User: The target is a SOS1/NGEF-like PH domain-containing protein from Rhabditomorpha, possibly just one domain of it: MDSFEVAEGDEPSKERYVFLFKNKLMITDKNDRTTPATYTHCATIRLDKYTVTTHALHEDTIILKPKELGLPQFSLKPKDSGTAEYVRKAWLKDIAEEQEAYGKRAF

The starting binder is a nanobody: QVQLQESGGGLVQPGGSLRLSCAASGRIGNILMMSWFRQAPGKEREFVATAALSGNLTFYADSVQGRFTVSRDNAKNTVYLQMNSLKPEDTAVYYCAIDVEVGSSGVIEYWGQGTQVTVSS

Here is the predicted structure of the unmutated complex.
């Protein structure tokens, strides 16, 4: 789990907490006024329905392009500019591994 | 292989409470996530709540945050949804869904048949 500036479709970007699960990303707002902390769901990204790339001009930004009409595009920019490249690389690697694993199971 | 049985739906007055249950049975592997969705007439199905991991990590739709509580009993492979302060807008068919690990890295998603919740005076 890490925090990102997340843009969904044409909406302005917002700070979100992003969770990677098998074949899913969960985009959330953290509700830290509760004990234990809870997370408000904003979106679920099914990784089998998305292509993952980097932005051509902003290399710290992960782009999730939908494979199907009617699904929104997402952009994920690491919140901390000092560690952005490291965070981006780690998340790209982890997402790619989940997509490959899911694709093999689909056969 | 895996069957989901929802229960606890019904008719309730605004401000009332209901507790939904969903028990998973059959040849169940490791259950990664147990979730609730709902669908009102003429609307698309929407996310309600999820209990991930052993139940220590929970996620809620904004519309139910603070009113609904999701929990799971891993010994019984059962997820619960405690619905308090119910509103007419909560009227829907509530569906249980689970993500089950298959092999070392695979996932299969199973869905229940749904249970009707009606909030009406």

What does the site look like?

Model: It pairs a hydrophobic patch with a basic one. The target's strands present Phe19, Phe21 and Met26, which the nanobody covers with nonpolar side chains from CDR1, CDR2 and its framework. The target's Lys22, Lys24 and Arg46 form salt bridges with acidic residues in CDR3. Numbering is sequential along each chain and follows no antibody scheme. The structures are computed, and every verdict on binding is a prediction from the modeled interface, not a measurement.

User: What happens with serine in place of the binder's Phe59?

Model: Phe59, in CDR2, nestles among the target's Phe19, Phe21, Met26, Thr28 and Tyr39. The mutation is predicted to weaken binding greatly, and the variant has no reliably placed complex. A small polar side chain probably cannot replace the nonpolar surface that the ring buries. The starting sequence remains the working design, the one each new mutation is made on and compared with.

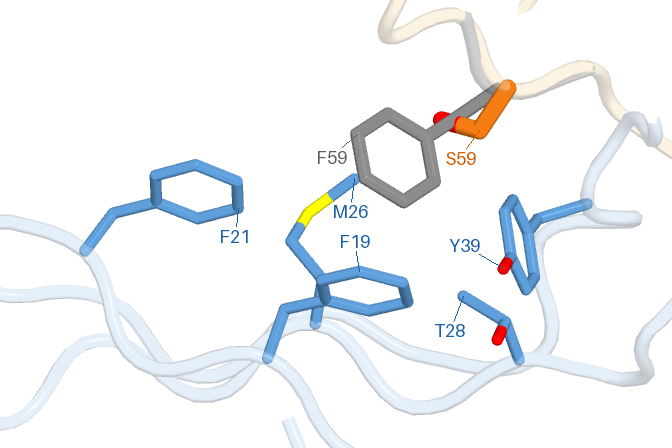
Serine (orange) in place of Phe59 (gray), overlaid on the earlier pose, with target Phe19, Phe21, Met26, Thr28 and Tyr39 in blue. The close-ups each come from a single predicted structure, whose polar contacts are dashed; a bond that most other predictions lack is treated as absent in the text.

User: And alanine in place of Asp99?

Model: This CDR3 aspartate forms a salt bridge with the target's Lys24. Predicted affinity falls sharply, so Asp99 stays. How the variant would sit on the target is uncertain, but a likely cost is that Lys24 loses a charged partner.

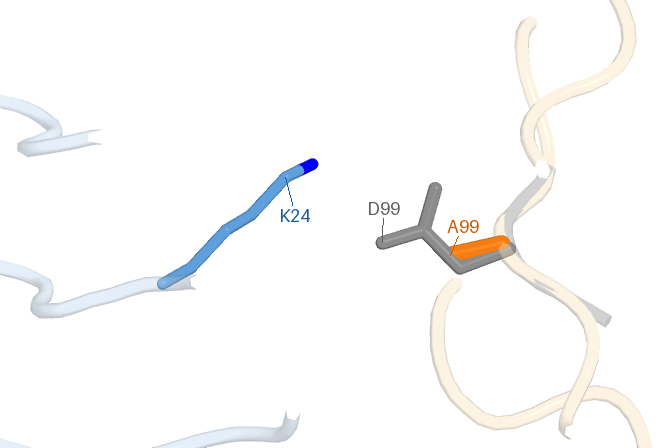
Alanine in place of Asp99, superimposed on the earlier pose beside target Lys24.

User: What about asparagine in place of Glu109?

Model: Glu109, also in CDR3, pairs with the target's Lys24 and Arg46. The variant scores below the working design and is dropped. It has no dependable pose from which to read contacts. Asparagine is shorter and neutral, so it presumably lacks both the reach and the charge for these basic residues.

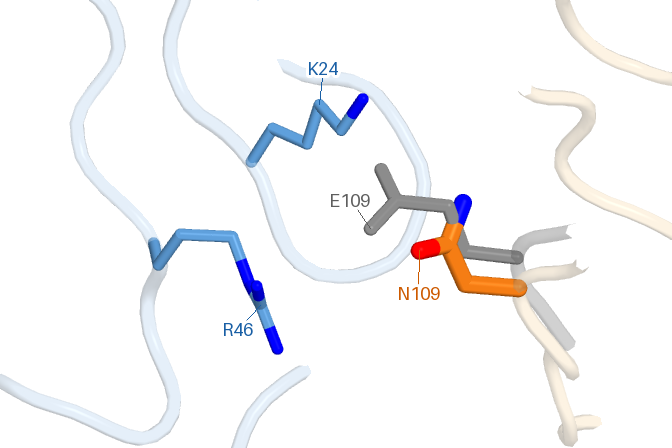
Asparagine in place of Glu109, with target Lys24 and Arg46.

User: How does aspartate in place of Ser105 fare?

Model: The binder's Ser105, in CDR3, hydrogen-bonds to the target's Arg105 through both backbone and side chain. Predicted affinity is about unchanged, and the serine is kept. The aspartate rests against the target's Ala101 and forms no salt bridge with the arginine. This suggests that the original hydrogen bonds contribute little, or that the new contact offsets their loss.

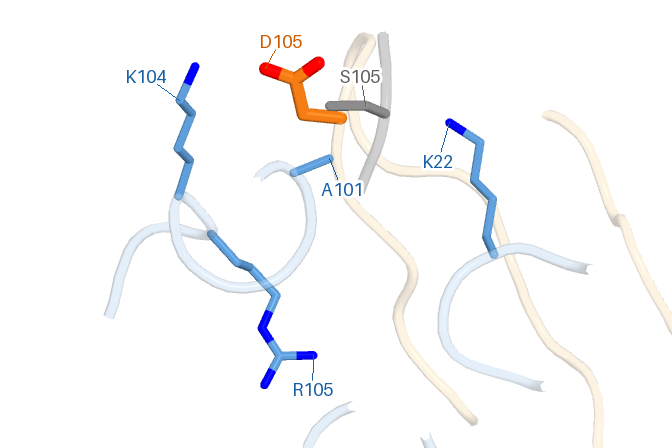
Aspartate in place of Ser105, with target Lys22, Ala101, Lys104 and Arg105.

User: And aspartate in place of Thr58?

Model: Thr58, in CDR2, only grazes the target's Tyr39. The mutation is predicted to be harmless but brings no gain, so it is not adopted. Aspartate makes the same glancing contact, and is probably too peripheral for its charge to matter.

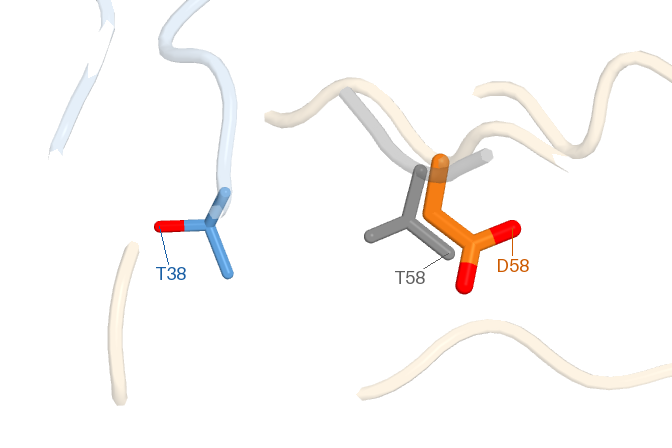
Aspartate in place of Thr58, with target Thr38.

User: What does aspartate in place of Leu32 do?

Model: Leu32, in CDR1, lies against the target's Lys22. This mutation is predicted to strengthen binding, and Asp32 enters the working design. It stays in contact with Lys22 and adds a hydrogen bond to that residue's backbone. Elsewhere, binder Val102 meets target Arg105, while binder Leu57 leaves target Phe21 and binder Ser105 loses a hydrogen bond to Arg105. The likely advantage is that a carboxylate can accept a hydrogen bond, as leucine's side chain cannot, and suits the positive surroundings.

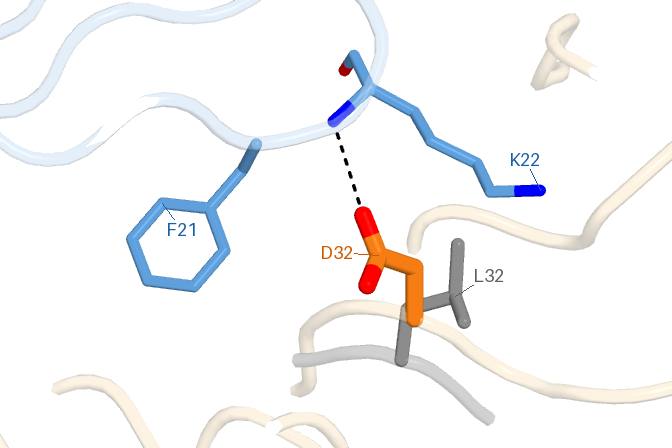
Aspartate in place of Leu32, with target Phe21 and Lys22.

User: How about tyrosine in place of Val107?

Model: Val107, in CDR3, also leans on the target's Lys22. Predicted affinity falls, and valine is retained. The tyrosine touches both Lys22 and the target's Tyr102, and binder Met33 and Leu57 gain contacts with target Met26 and Phe21, respectively. However, binder Glu101 no longer packs against Lys22, Ser104 loses its backbone hydrogen bond to it, and Val102 parts from target Arg105. The bulky ring seems to win its own contact at the expense of the rest of CDR3.

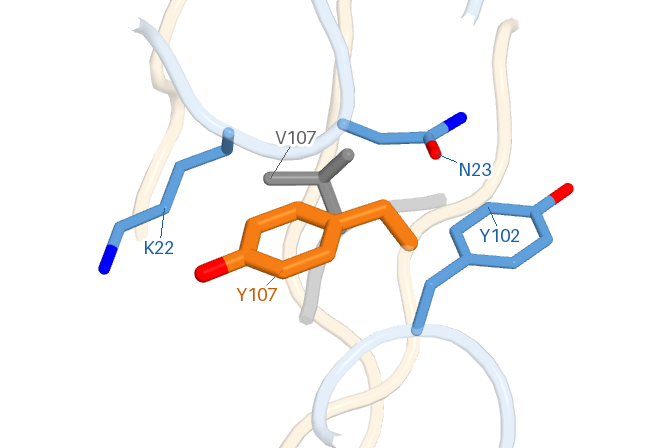
Tyrosine in place of Val107, with target Lys22, Asn23 and Tyr102.

User: And alanine in place of Leu57?

Model: In the working design, this CDR2 leucine covers the target's Phe19. The mutation is predicted to be harmful and is set aside. Alanine keeps no stable contact with the target. The hydrogen bonds from binder Asp32 and Ser104 to target Lys22 also disappear, as does binder Val102's contact with target Arg105. Leucine's reach onto the hydrophobic patch may help steady the whole nanobody.

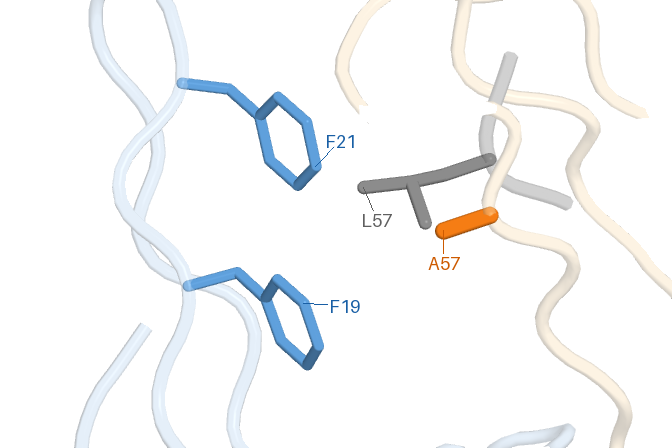
Alanine in place of Leu57, with target Phe19 and Phe21.

User: What happens with tyrosine in place of Phe59?

Model: The binder's ring is still surrounded by the target's Phe19, Phe21, Met26, Thr28 and Tyr39. The variant scores far below the working design, so phenylalanine stays. No trustworthy bound arrangement emerges. Tyrosine adds only a hydroxyl, which suggests that the pocket lacks either the room or a hydrogen-bond partner for it. Taken with the serine trial, this points to a need for a side chain that is both large and nonpolar.

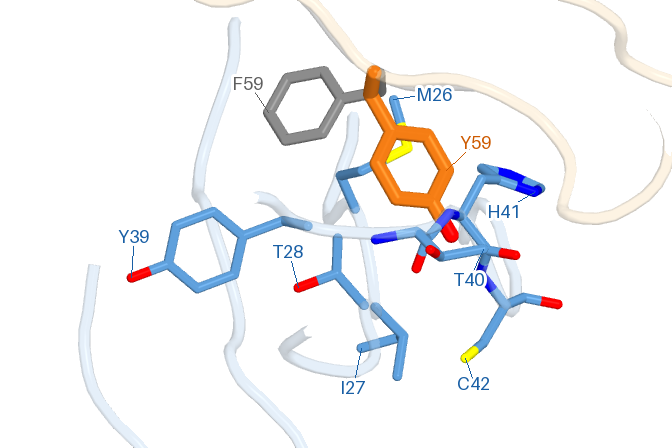
Tyrosine in place of Phe59, overlaid on the earlier pose, with target residues including Met26, Thr28, Tyr39 and His41.

User: What about methionine in place of Ser104?

Model: Ser104, in CDR3, uses its backbone to hydrogen-bond with the target's Lys22. The variant scores about level with the working design, which keeps its serine. Methionine makes the same bond, and because that bond comes from the main chain, the side chain probably matters little.

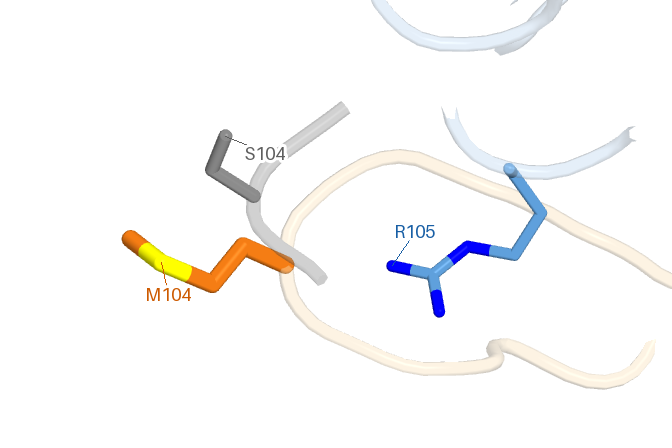
Methionine in place of Ser104, with target Arg105.

User: And glycine in place of Ser105?

Model: By now the binder's Ser105 only brushes the target's Lys22, Glu98 and Ala101. Predicted affinity rises, and Gly105 joins Asp32 in the working design. Glycine itself just skims Lys22 and Ala101. Binder Leu57 regains target Phe21, while binder Ser104 loses its backbone bond to Lys22. These contacts do not clearly explain the gain. Since aspartate here made no difference earlier, glycine may help by allowing a backbone shape that other residues resist.

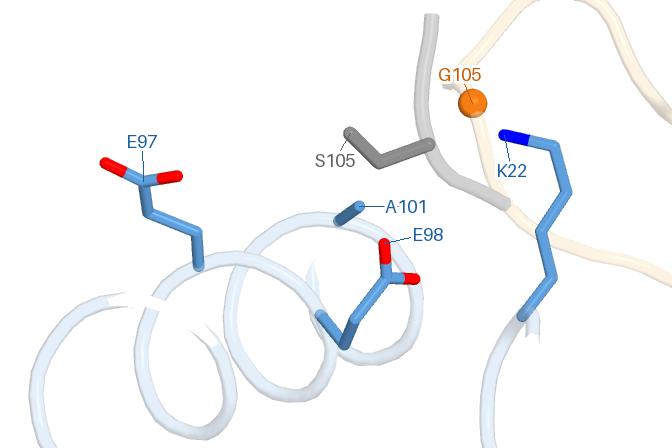
Glycine in place of Ser105, with target Lys22, Glu97, Glu98 and Ala101.

User: With Gly105 present, what does tyrosine in place of Val107 do?

Model: Val107 still rests on the target's Lys22. The mutation is again predicted to weaken binding and is left out. As before, tyrosine touches target Lys22 and Tyr102, and binder Glu101 loses its packing against Lys22. That loss is common to both trials, so the larger ring may disturb how CDR3 fits around the lysine.

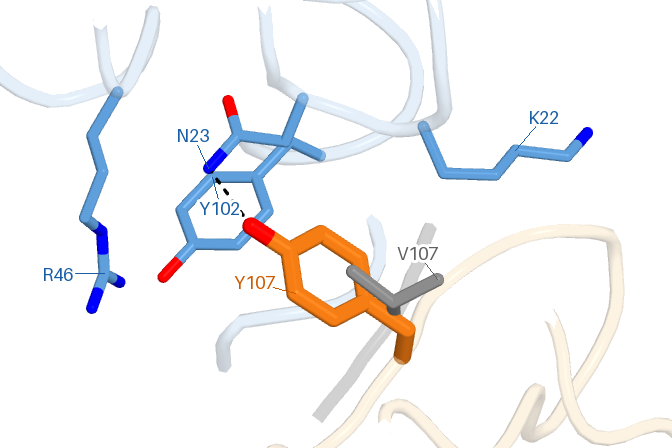
Tyrosine in place of Val107, with target Lys22, Asn23, Arg46 and Tyr102.

User: And tyrosine in place of Phe59 on this working design?

Model: Phe59 has the same target neighbors: Phe19, Phe21, Met26, Thr28 and Tyr39. Predicted affinity falls steeply once more, with no reliable pose, and Phe59 is retained. The change in CDR3 apparently does nothing to make this pocket accept a hydroxyl.

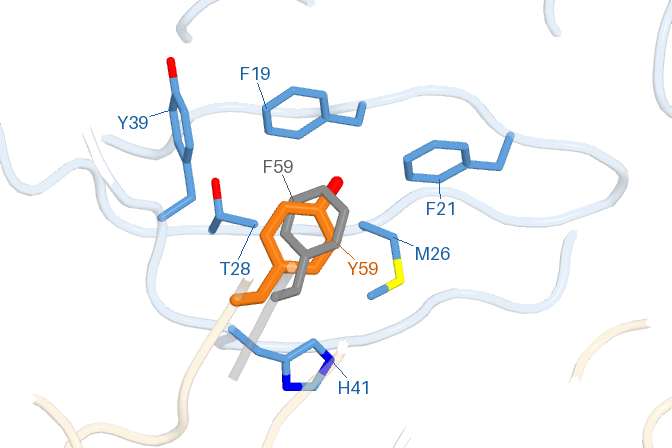
Tyrosine in place of Phe59, with target Phe19, Phe21, Met26, Thr28, Tyr39 and His41.

User: How does leucine in place of Glu101 fare?

Model: The binder's Glu101, in CDR3, lies along the target's Lys22, its salt-bridge partner in the starting design. The mutation is predicted to be very harmful, so glutamate stays. Leucine still touches Lys22, while binder Ser54 loses a contact with target Phe21. Because packing against the lysine survives, the missing negative charge is the likeliest cause.

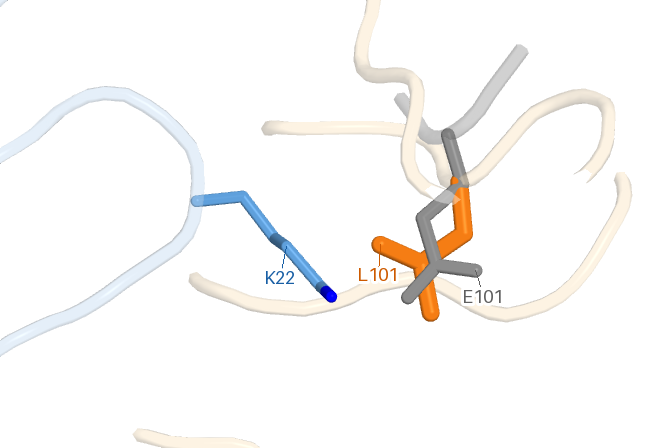
Leucine in place of Glu101, with target Lys22.

User: What about tyrosine in place of Thr58 together with leucine in place of Glu101?

Model: Thr58 makes only light contact with the target's Tyr39, and Glu101 lies against its Lys22. The pair scores below the working design, and neither mutation is kept. Tyr58 grazes target Thr38 and Tyr39, and Leu101 still touches Lys22. In the binder's framework, Tyr60 gains packing with Thr38 and a backbone-to-backbone hydrogen bond with Tyr39, and Gln65 hydrogen-bonds to Thr38. Meanwhile, binder Asp32 loses its hold on Lys22, and Ser54 leaves target Phe21. The predicted loss is smaller than with Leu101 alone, so Tyr58 seems to compensate in part, perhaps through those framework contacts. Its effect without Leu101 is unknown.

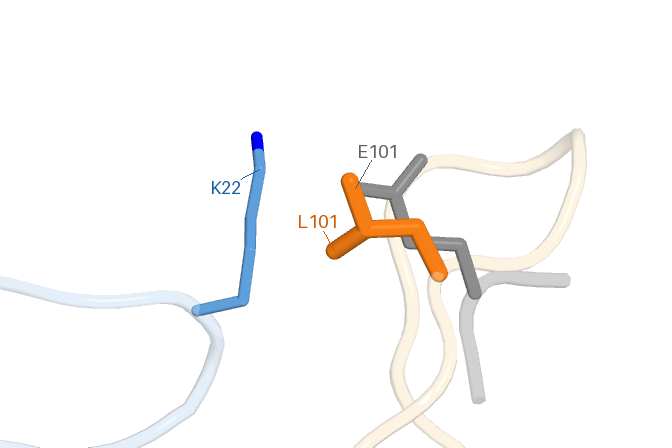
Leucine in place of Glu101 in the double mutant, with target Lys22.

User: And leucine in place of Met33 together with alanine in place of Val100?

Model: Met33, in CDR1, sits on the target's Phe21, while Val100, in CDR3, has no lasting contact with the target. Together the mutations are predicted to strengthen binding, and both enter the working design. Leu33 keeps the Phe21 contact, and Ala100 still has no steady partner on the target. Binder Thr50 now meets target Met26, while binder Ser54 and Leu57 come off Phe21. Leucine may fit the hydrophobic patch better, or alanine may let CDR3 settle differently, but neither can be credited alone.

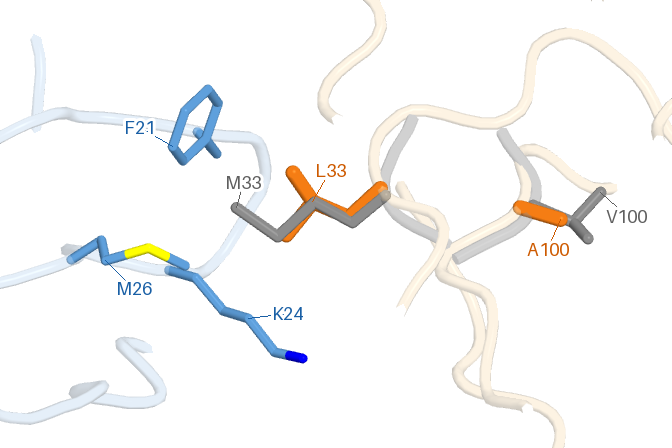
Leucine in place of Met33 and alanine in place of Val100, with target Phe21, Lys24 and Met26.

User: Which design comes out best overall?

Model: The one carrying Asp32, Leu33, Ala100 and Gly105: QVQLQESGGGLVQPGGSLRLSCAASGRIGNIDLMSWFRQAPGKEREFVATAALSGNLTFYADSVQGRFTVSRDNAKNTVYLQMNSLKPEDTAVYYCAIDAEVGSGGVIEYWGQGTQVTVSS

It scores far above the starting nanobody, and its interface is modeled with confidence, though whether it really binds is unknown.

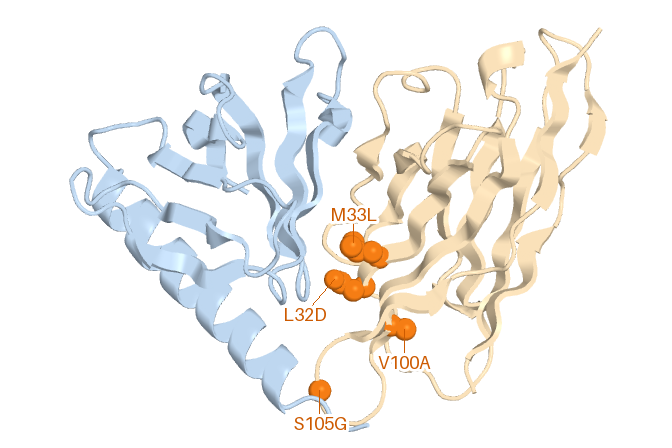
The whole final complex, with the target pale blue, the binder pale orange and the side chains that differ from the start as orange spheres.

User: So what does this target want from a binder?

Model: Over the target's Phe19, Phe21 and Met26, the predictions favor close-fitting nonpolar side chains: phenylalanine at binder position 59 above all, and leucine at 57, with Leu33 and Ala52 also covering Phe21. The framework adds modeled contacts with target Thr40 and His41, which no trial probes directly.

Around the target's lysines, the predictions favor acids: binder Asp99 and Glu109 for Lys24, and Glu101 and Asp32 for Lys22. Nearby, they prefer compact valine at binder position 107 and glycine at 105, while methionine at 104 is tolerated, as is aspartate at 58 in CDR2.

They argue against removing the charges at binder positions 99, 101 and 109, shrinking 57 or 59, and placing tyrosine at 59 or 107. Even a mutation that adds a contact can lower predicted affinity if its neighbors lose theirs.